# Designing a minibinder for a gas vesicle protein

How does a binder cover a helical surface where greasy side chains sit among arginines and glutamates? It has to pack against the nonpolar patches while accommodating the charges beside them. The target is a gas vesicle protein from Streptomycetaceae, and the binder has 91 residues.

Target sequence: MHDPASPTPNSSEPTSTVSYGVAFETVGRVIAWYSREILAERRSPAPDTARMEQLIAEHRECMQDQARLEEAGGEEMAQLNARYAARLEELGSPGA

Starting binder: EEEEEEDEDSAAKRARRRYAIRRFLKKLQKRALKAEEKGDEEGLEYALLLLEFLQIAYSDIRYFKEMYEEYRDEFEDLDDELFEEFEEALQ

Structure prediction before any mutation:
Amino acid sequence: MHDPASPTPNSSEPTSTVSYGVAFETVGRVIAWYSREILAERRSPAPDTARMEQLIAEHRECMQDQARLEEAGGEEMAQLNARYAARLEELGSPGA
Amino acid sequence: EEEEEEDEDSAAKRARRRYAIRRFLKKLQKRALKAEEKGDEEGLEYALLLLEFLQIAYSDIRYFKEMYEEYRDEFEDLDDELFEEFEEALQ
Repeated sequence: MHDPASPTPNSSEPTSTVSYGVAFETVGRVIAWYSREILAERRSPAPDTARMEQLIAEHRECMQDQARLEEAGGEEMAQLNARYAARLEELGSPGA
Repeated sequence: EEEEEEDEDSAAKRARRRYAIRRFLKKLQKRALKAEEKGDEEGLEYALLLLEFLQIAYSDIRYFKEMYEEYRDEFEDLDDELFEEFEEALQ
């Protein structure tokens, strides 16, 4: 009955070893990227309103996810960390 | 490979500092959500600026030390009790 846990993406460690501080930091780095982008758009001479609204909505989702770490179990914490680490790579890539 | 060679005293200071930053971040997030609900554009921009700073500072102590002087008054204005606790954790 225990078999359907294999589709985890890139896990060399099946145990939930991600600490709260590590997960908080990972999500926080994505939040910081959004904060910077929103401020830059607001300071632009011709702000793109649609882009700014999208950035704000996504930023809000990230902040809500970071707050959920307070009550997250080890598995949810590890899932959020992995999700945001992948997101951070997408955002930090110059070609993306 | 990102294992740090830490003195235990240094590790305890880092943990206290990170804990204090997390508490500030929670308060800022609540302020940002309230500012957005009320249409308080100035308050939202203020909260976003401090959020960016603290999220980076959480993982980068050198950045924090350099930029803290610029944001010190804003932190004190935000919550003076939490700010005093935060400064004790820094020193």

All structures here are computed, and every binding outcome is a prediction drawn from them, not a measurement. Each candidate makes substitutions in the current lead, the best binder so far, and is compared with it.

## Q29->N + E52->Y

Problem: Does binding go down after Q29->N + E52->Y?

Solution: No, predicted binding stays about level, so the starting binder remains the lead. On binder helix 1, N29 keeps glutamine's contacts with target M63 and Q66. On helix 2, Y52 gives up a salt bridge to target R36 but packs against it and target A32, which may compensate. Binder Q55 loses hold of target I31 and Q66.

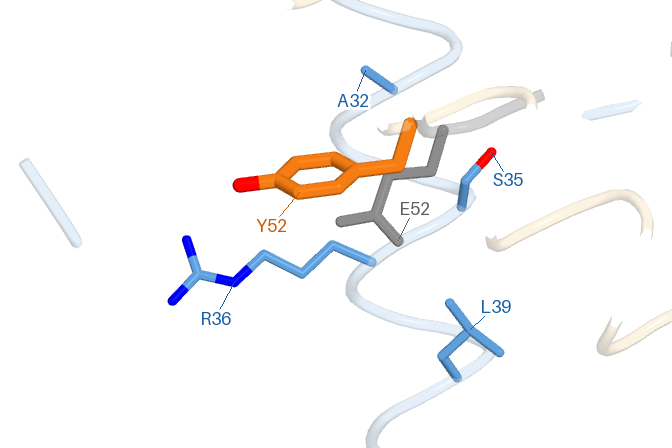
E52->Y near target A32, S35, R36 and L39, with the old side chain gray, the new one orange and target residues blue. Only one of the repeated predictions is pictured each time, with dashes for its possible hydrogen bonds; the text counts only contacts that most of the models share.

## A20->L + E45->D

Problem: True or false: A20->L + E45->D binds less tightly than the current lead.

Solution: False; it is predicted to bind more tightly, and both substitutions carry forward. Binder E45 only grazes target L39 and R42, whereas the shorter D45 rests against both and forms a salt bridge with R42. Binder position 20 makes no steady contact either way. The aspartate is a plausible cause, but neither substitution is tested alone.

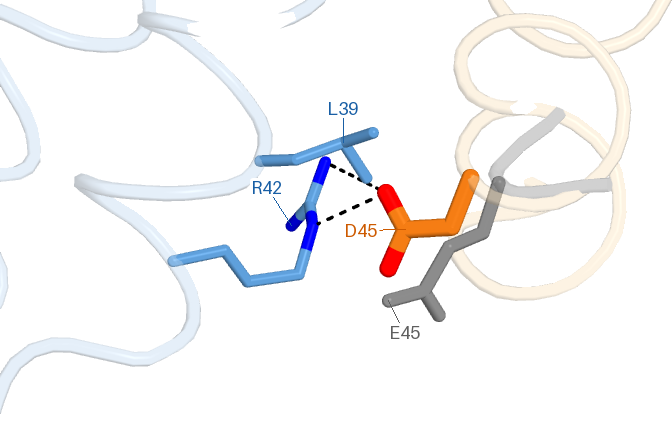
E45->D beside target L39 and R42.

## L49->E

Problem: What does L49->E do to binding?

Solution: The prediction is an improvement, and E49 joins the lead. On binder helix 2, leucine leans on target L39, while glutamate pairs with target R43. An acid probably suits this arginine-rich edge better.

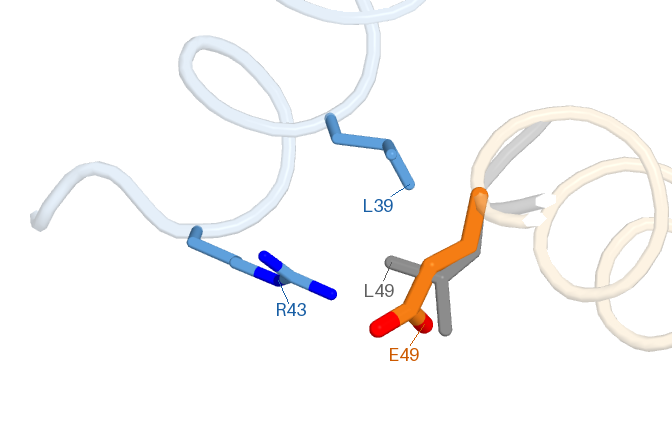
L49->E beside target L39 and R43.

## A32->G + L48->V

Problem: Does A32->G + L48->V weaken binding?

Solution: Yes, predicted binding falls sharply, and the pair is dropped. Binder A32 touches target M63, which glycine no longer does. Binder L48 spans target S35, I38, L39 and H59, but valine reaches only S35 and L39. Binder Q55 and Y58 also lose contacts. Lost packing or a helix loosened by glycine could be responsible.

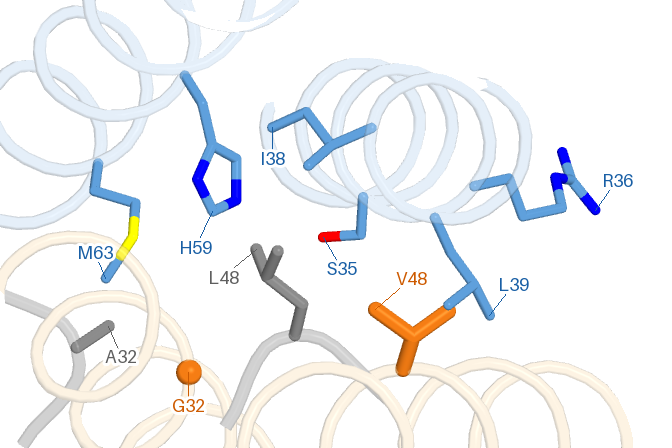
L48->V and A32->G with target S35, I38, L39, H59 and M63.

## E36->L + L48->I

Problem: True or false: E36->L + L48->I loosens the binder's grip.

Solution: True; predicted binding is far weaker, and the lead stands. In the lead, binder E36 touches target I56 and pairs with R60, while binder L48 nestles by target I38 and L39. The candidate cannot be placed reliably on the target, so contacts cannot show which substitution does the damage.

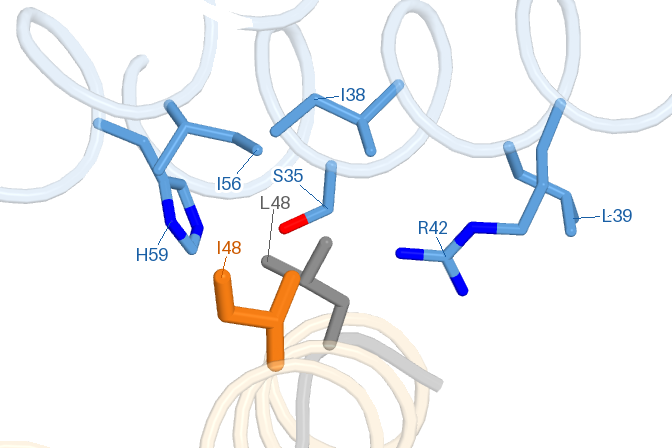
L48->I near target S35, I38, L39 and H59.

## L25->I

Problem: What is the outcome of L25->I?

Solution: Predicted binding improves, and I25 is kept. Both side chains on binder helix 1 lie against target F24. Isoleucine may fit the ring better, but the contacts do not explain the gain.

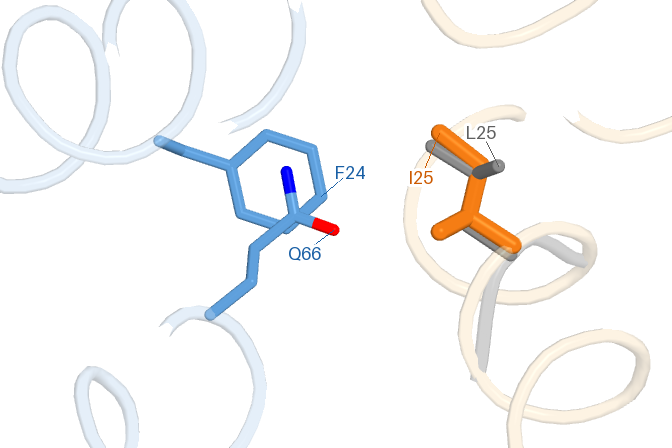
L25->I with target F24 and Q66.

## E36->N + E49->W

Problem: Does binding drop with E36->N + E49->W?

Solution: Yes, steeply in the prediction, so neither is kept. Binder N36 loses the salt bridge to target R60 and scarcely reaches target I56. Binder E49 only brushes target L39 and R43 in this lead's model, and tryptophan merely skims L39. Removing two acids near arginines may be costly, though their shares cannot be separated.

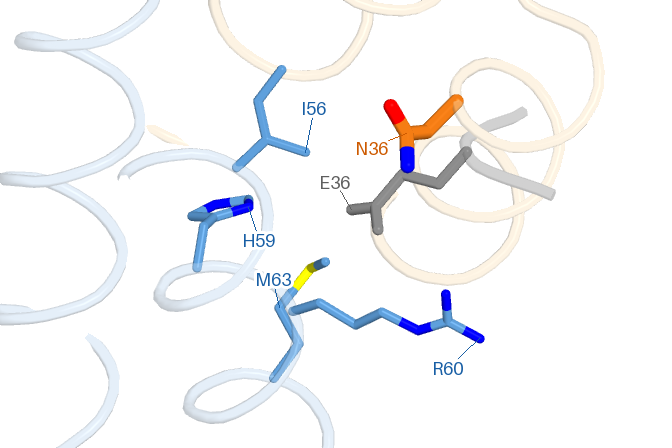
E36->N near target I56, H59, R60 and M63.

## S59->N

Problem: True or false: S59->N binds less tightly than the current lead.

Solution: True; predicted binding is weaker, and serine stays. On binder helix 2, N59 keeps the contact with target E25 and adds a hydrogen bond, but binder E52 loses its salt bridge to target R36. The larger side chain may nudge the helix out of position.

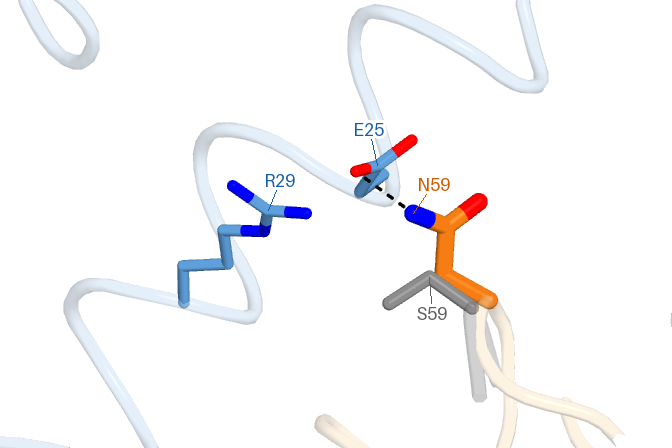
S59->N beside target E25 and R29.

## E52->D

Problem: How does binding respond to E52->D?

Solution: A large reduction is predicted, and glutamate stays. Binder D52 still pairs with target R36 but misses target A32. Binder Q55 loses target I31 and Q66, and binder S59 loses target E25. Since tyrosine is tolerated here alongside Q29->N, reach seems to matter more than charge.

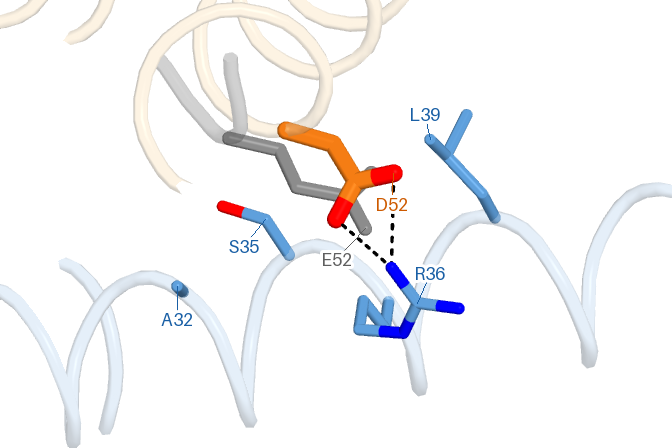
E52->D near target A32, S35, R36 and L39.

## L51->F + Q55->M

Problem: Does binding suffer after L51->F + Q55->M?

Solution: Yes, predicted binding is much weaker, and both are discarded. On binder helix 2, F51 reaches target I31, where leucine only skims S35, H59 and M63. Binder M55 keeps target G28 and gains E25, but gives up I31 and the hydrogen bond to Q66. This central region may favor polar groups, though either substitution could be at fault.

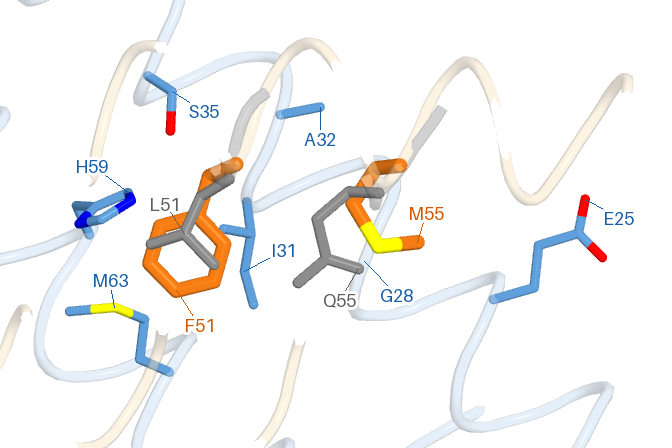
Q55->M and L51->F with target E25, G28, I31, H59 and M63.

## L51->Q

Problem: True or false: L51->Q weakens binding.

Solution: False; tighter binding is predicted, and Q51 enters the lead. Unlike the loosely touching leucine, binder Q51 packs against target I31 and hydrogen-bonds to target H59. A carbon stem with a polar tip appears to suit these mixed neighbors.

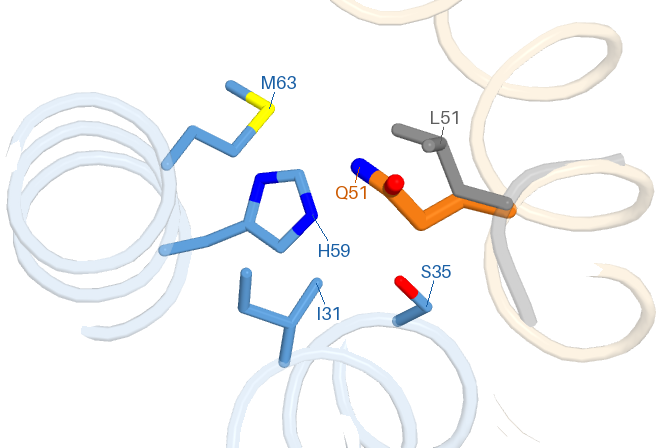
L51->Q among target I31, S35, H59 and M63.

## Y46->Q + F75->L

Problem: What comes of Y46->Q + F75->L?

Solution: Predicted binding improves, and both carry forward. Neither position, on binder helices 2 and 3, steadily touches the target before or after. Binder S59 gains a hydrogen bond to target E25, so the effect may be indirect, but its cause is unclear.

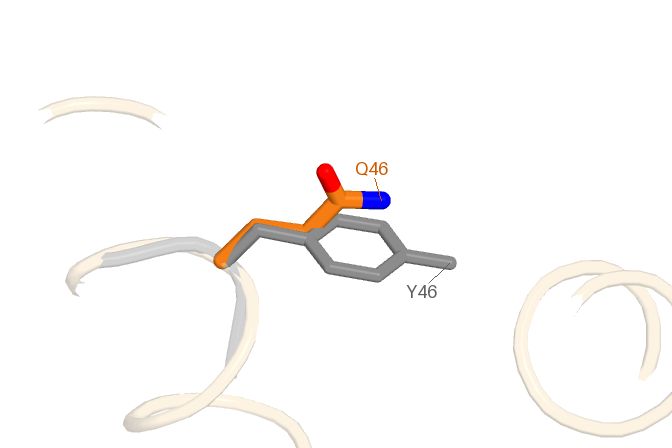
Y46->Q, with no target residue close enough to draw.

## Q55->R

Problem: Does Q55->R lower binding?

Solution: Yes, the predicted loss is large, and glutamine stays. Binder Q55 fits against target G28 and I31 and hydrogen-bonds to Q66. Arginine shifts to target R29 and A32, bringing positive charge near target R29 and R36. Binder Q51 and I56 lose contacts too. Repulsion probably compounds the loss of glutamine's fit, which methionine also gives up.

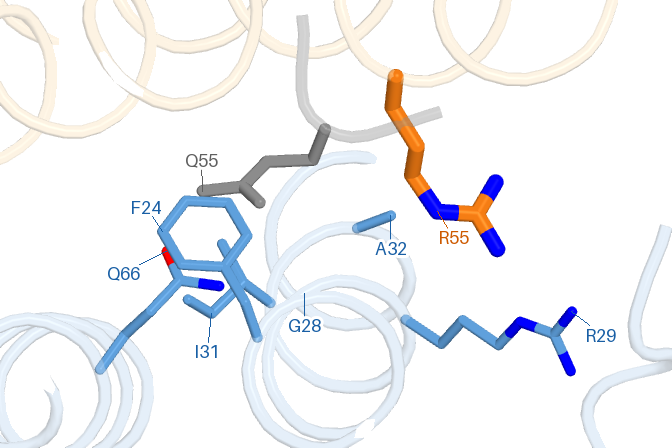
Q55->R near target G28, R29, I31, A32 and Q66.

## D45->Y

Problem: True or false: D45->Y binds less tightly than the current lead.

Solution: False; predicted binding is roughly equal, and the lead is unchanged. Binder Y45 keeps contact with target L39 and R42 and adds target M52, while the salt bridges from binder D45 and E41 to R42 disappear. Extra packing may offset the lost charge pairs.

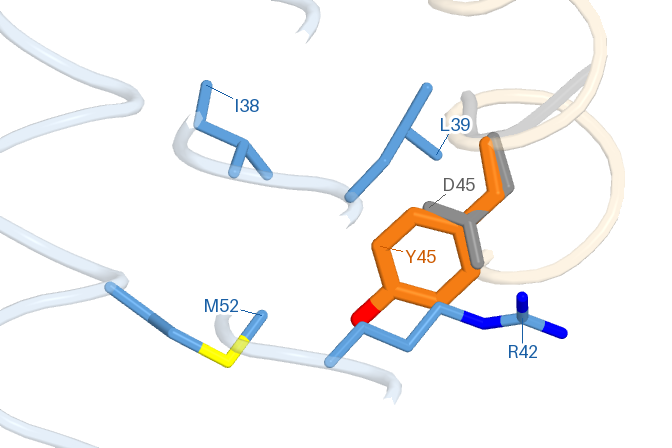
D45->Y with target I38, L39, R42 and M52.

## K26->R + E36->R

Problem: What is the effect of K26->R + E36->R?

Solution: No meaningful shift is predicted, so neither is adopted. Binder R26 preserves lysine's salt bridge to target E70. Binder R36 replaces the pairing with target R60 by a like-charge encounter, and binder Q29, L33 and D45 each lose a contact. The contacts do not explain this tolerance, but the R60 bridge appears dispensable here.

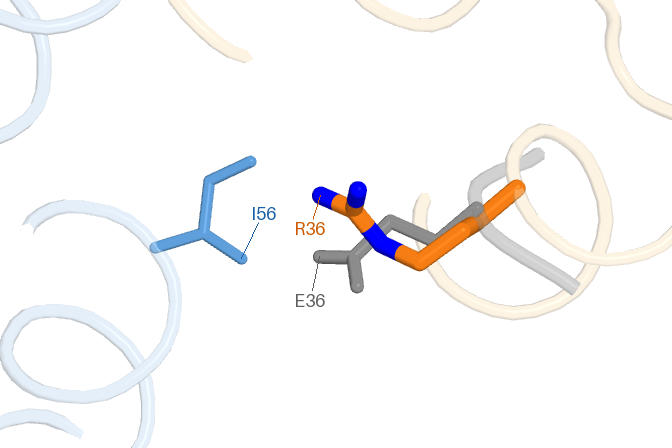
E36->R near target I56, with the old binder laid onto the new pose.

## Y58->R

Problem: Does binding decline with Y58->R?

Solution: Yes, it is predicted to weaken, and tyrosine stays. On binder helix 2, Y58 covers target F24 and E25, while arginine retains only F24. Binder Q29 trades its hydrogen bond with target Q66 for one to the M63 backbone, and binder Q51 gains one to target S35. The ring's broad surface seems the better fit.

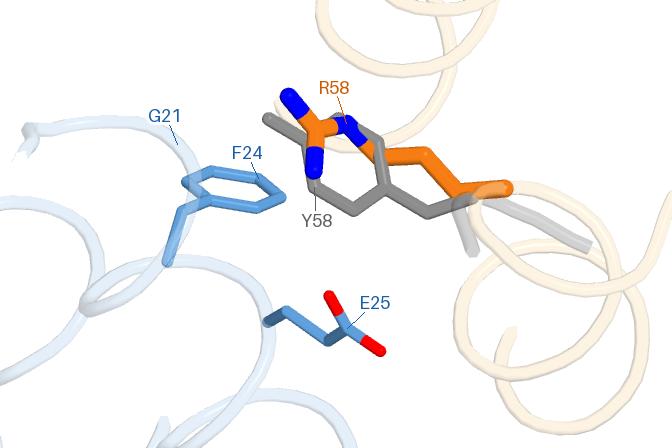
Y58->R near target G21, F24 and E25.

## D45->S + E52->Y

Problem: True or false: D45->S + E52->Y weakens binding.

Solution: False; predicted binding is about the same, and the lead holds. Binder S45 hydrogen-bonds to target R42 in place of a salt bridge, and binder Y52 again trades its bridge for packing on target A32 and R36. New hydrogen bonds from binder E41 to target R42 and binder Q51 to target S35 may help compensate.

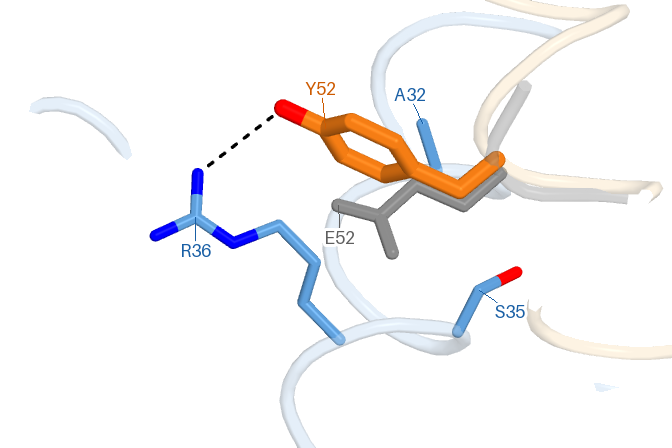
E52->Y beside target A32, S35 and R36.

## The resulting binder

The best design carries A20->L + L25->I + E45->D + Y46->Q + L49->E + L51->Q + F75->L. It is predicted to bind far better than the start, with a confidently modelled interface.

Final sequence: EEEEEEDEDSAAKRARRRYLIRRFIKKLQKRALKAEEKGDEEGLDQALELQEFLQIAYSDIRYFKEMYEEYRDELEDLDDELFEEFEEALQ

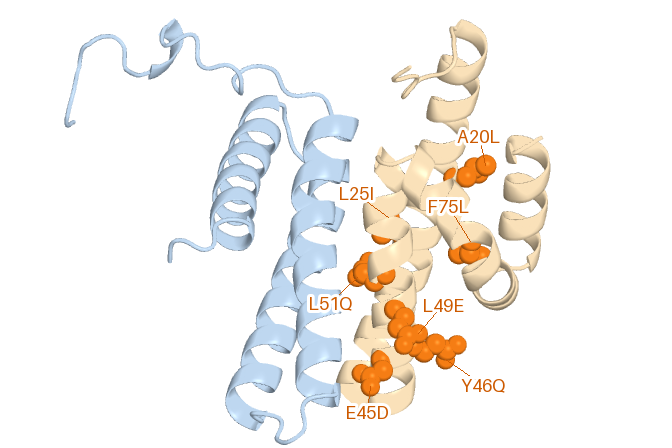
The final complex, with the target pale blue, the binder pale orange and side chains that differ from the start as orange spheres.

## What this target wants

The predictions favor a mixed interface on two binder helices. Binder R22, I25 and Y58 cover target F24, with isoleucine preferred to leucine at 25 and tyrosine to arginine at 58. Binder L48 packs against target I38 and L39, and both shortening and reshaping it fare badly, though only in paired substitutions. In the center, glutamines at binder 51 and 55 combine packing on target I31 with hydrogen bonds to target H59 and Q66.

Along the target's arginines, the predictions favor glutamate at binder 49 and a side chain with enough reach at 52. Salt bridges from binder 36, 45 and 52 appear replaceable in some combinations. They argue against aspartate at binder 52, arginine at 55 and asparagine in place of the small S59. Glycine at binder 32, leucine or asparagine at 36, tryptophan at 49, phenylalanine at 51 and methionine at 55 are suspect, although none is tested alone.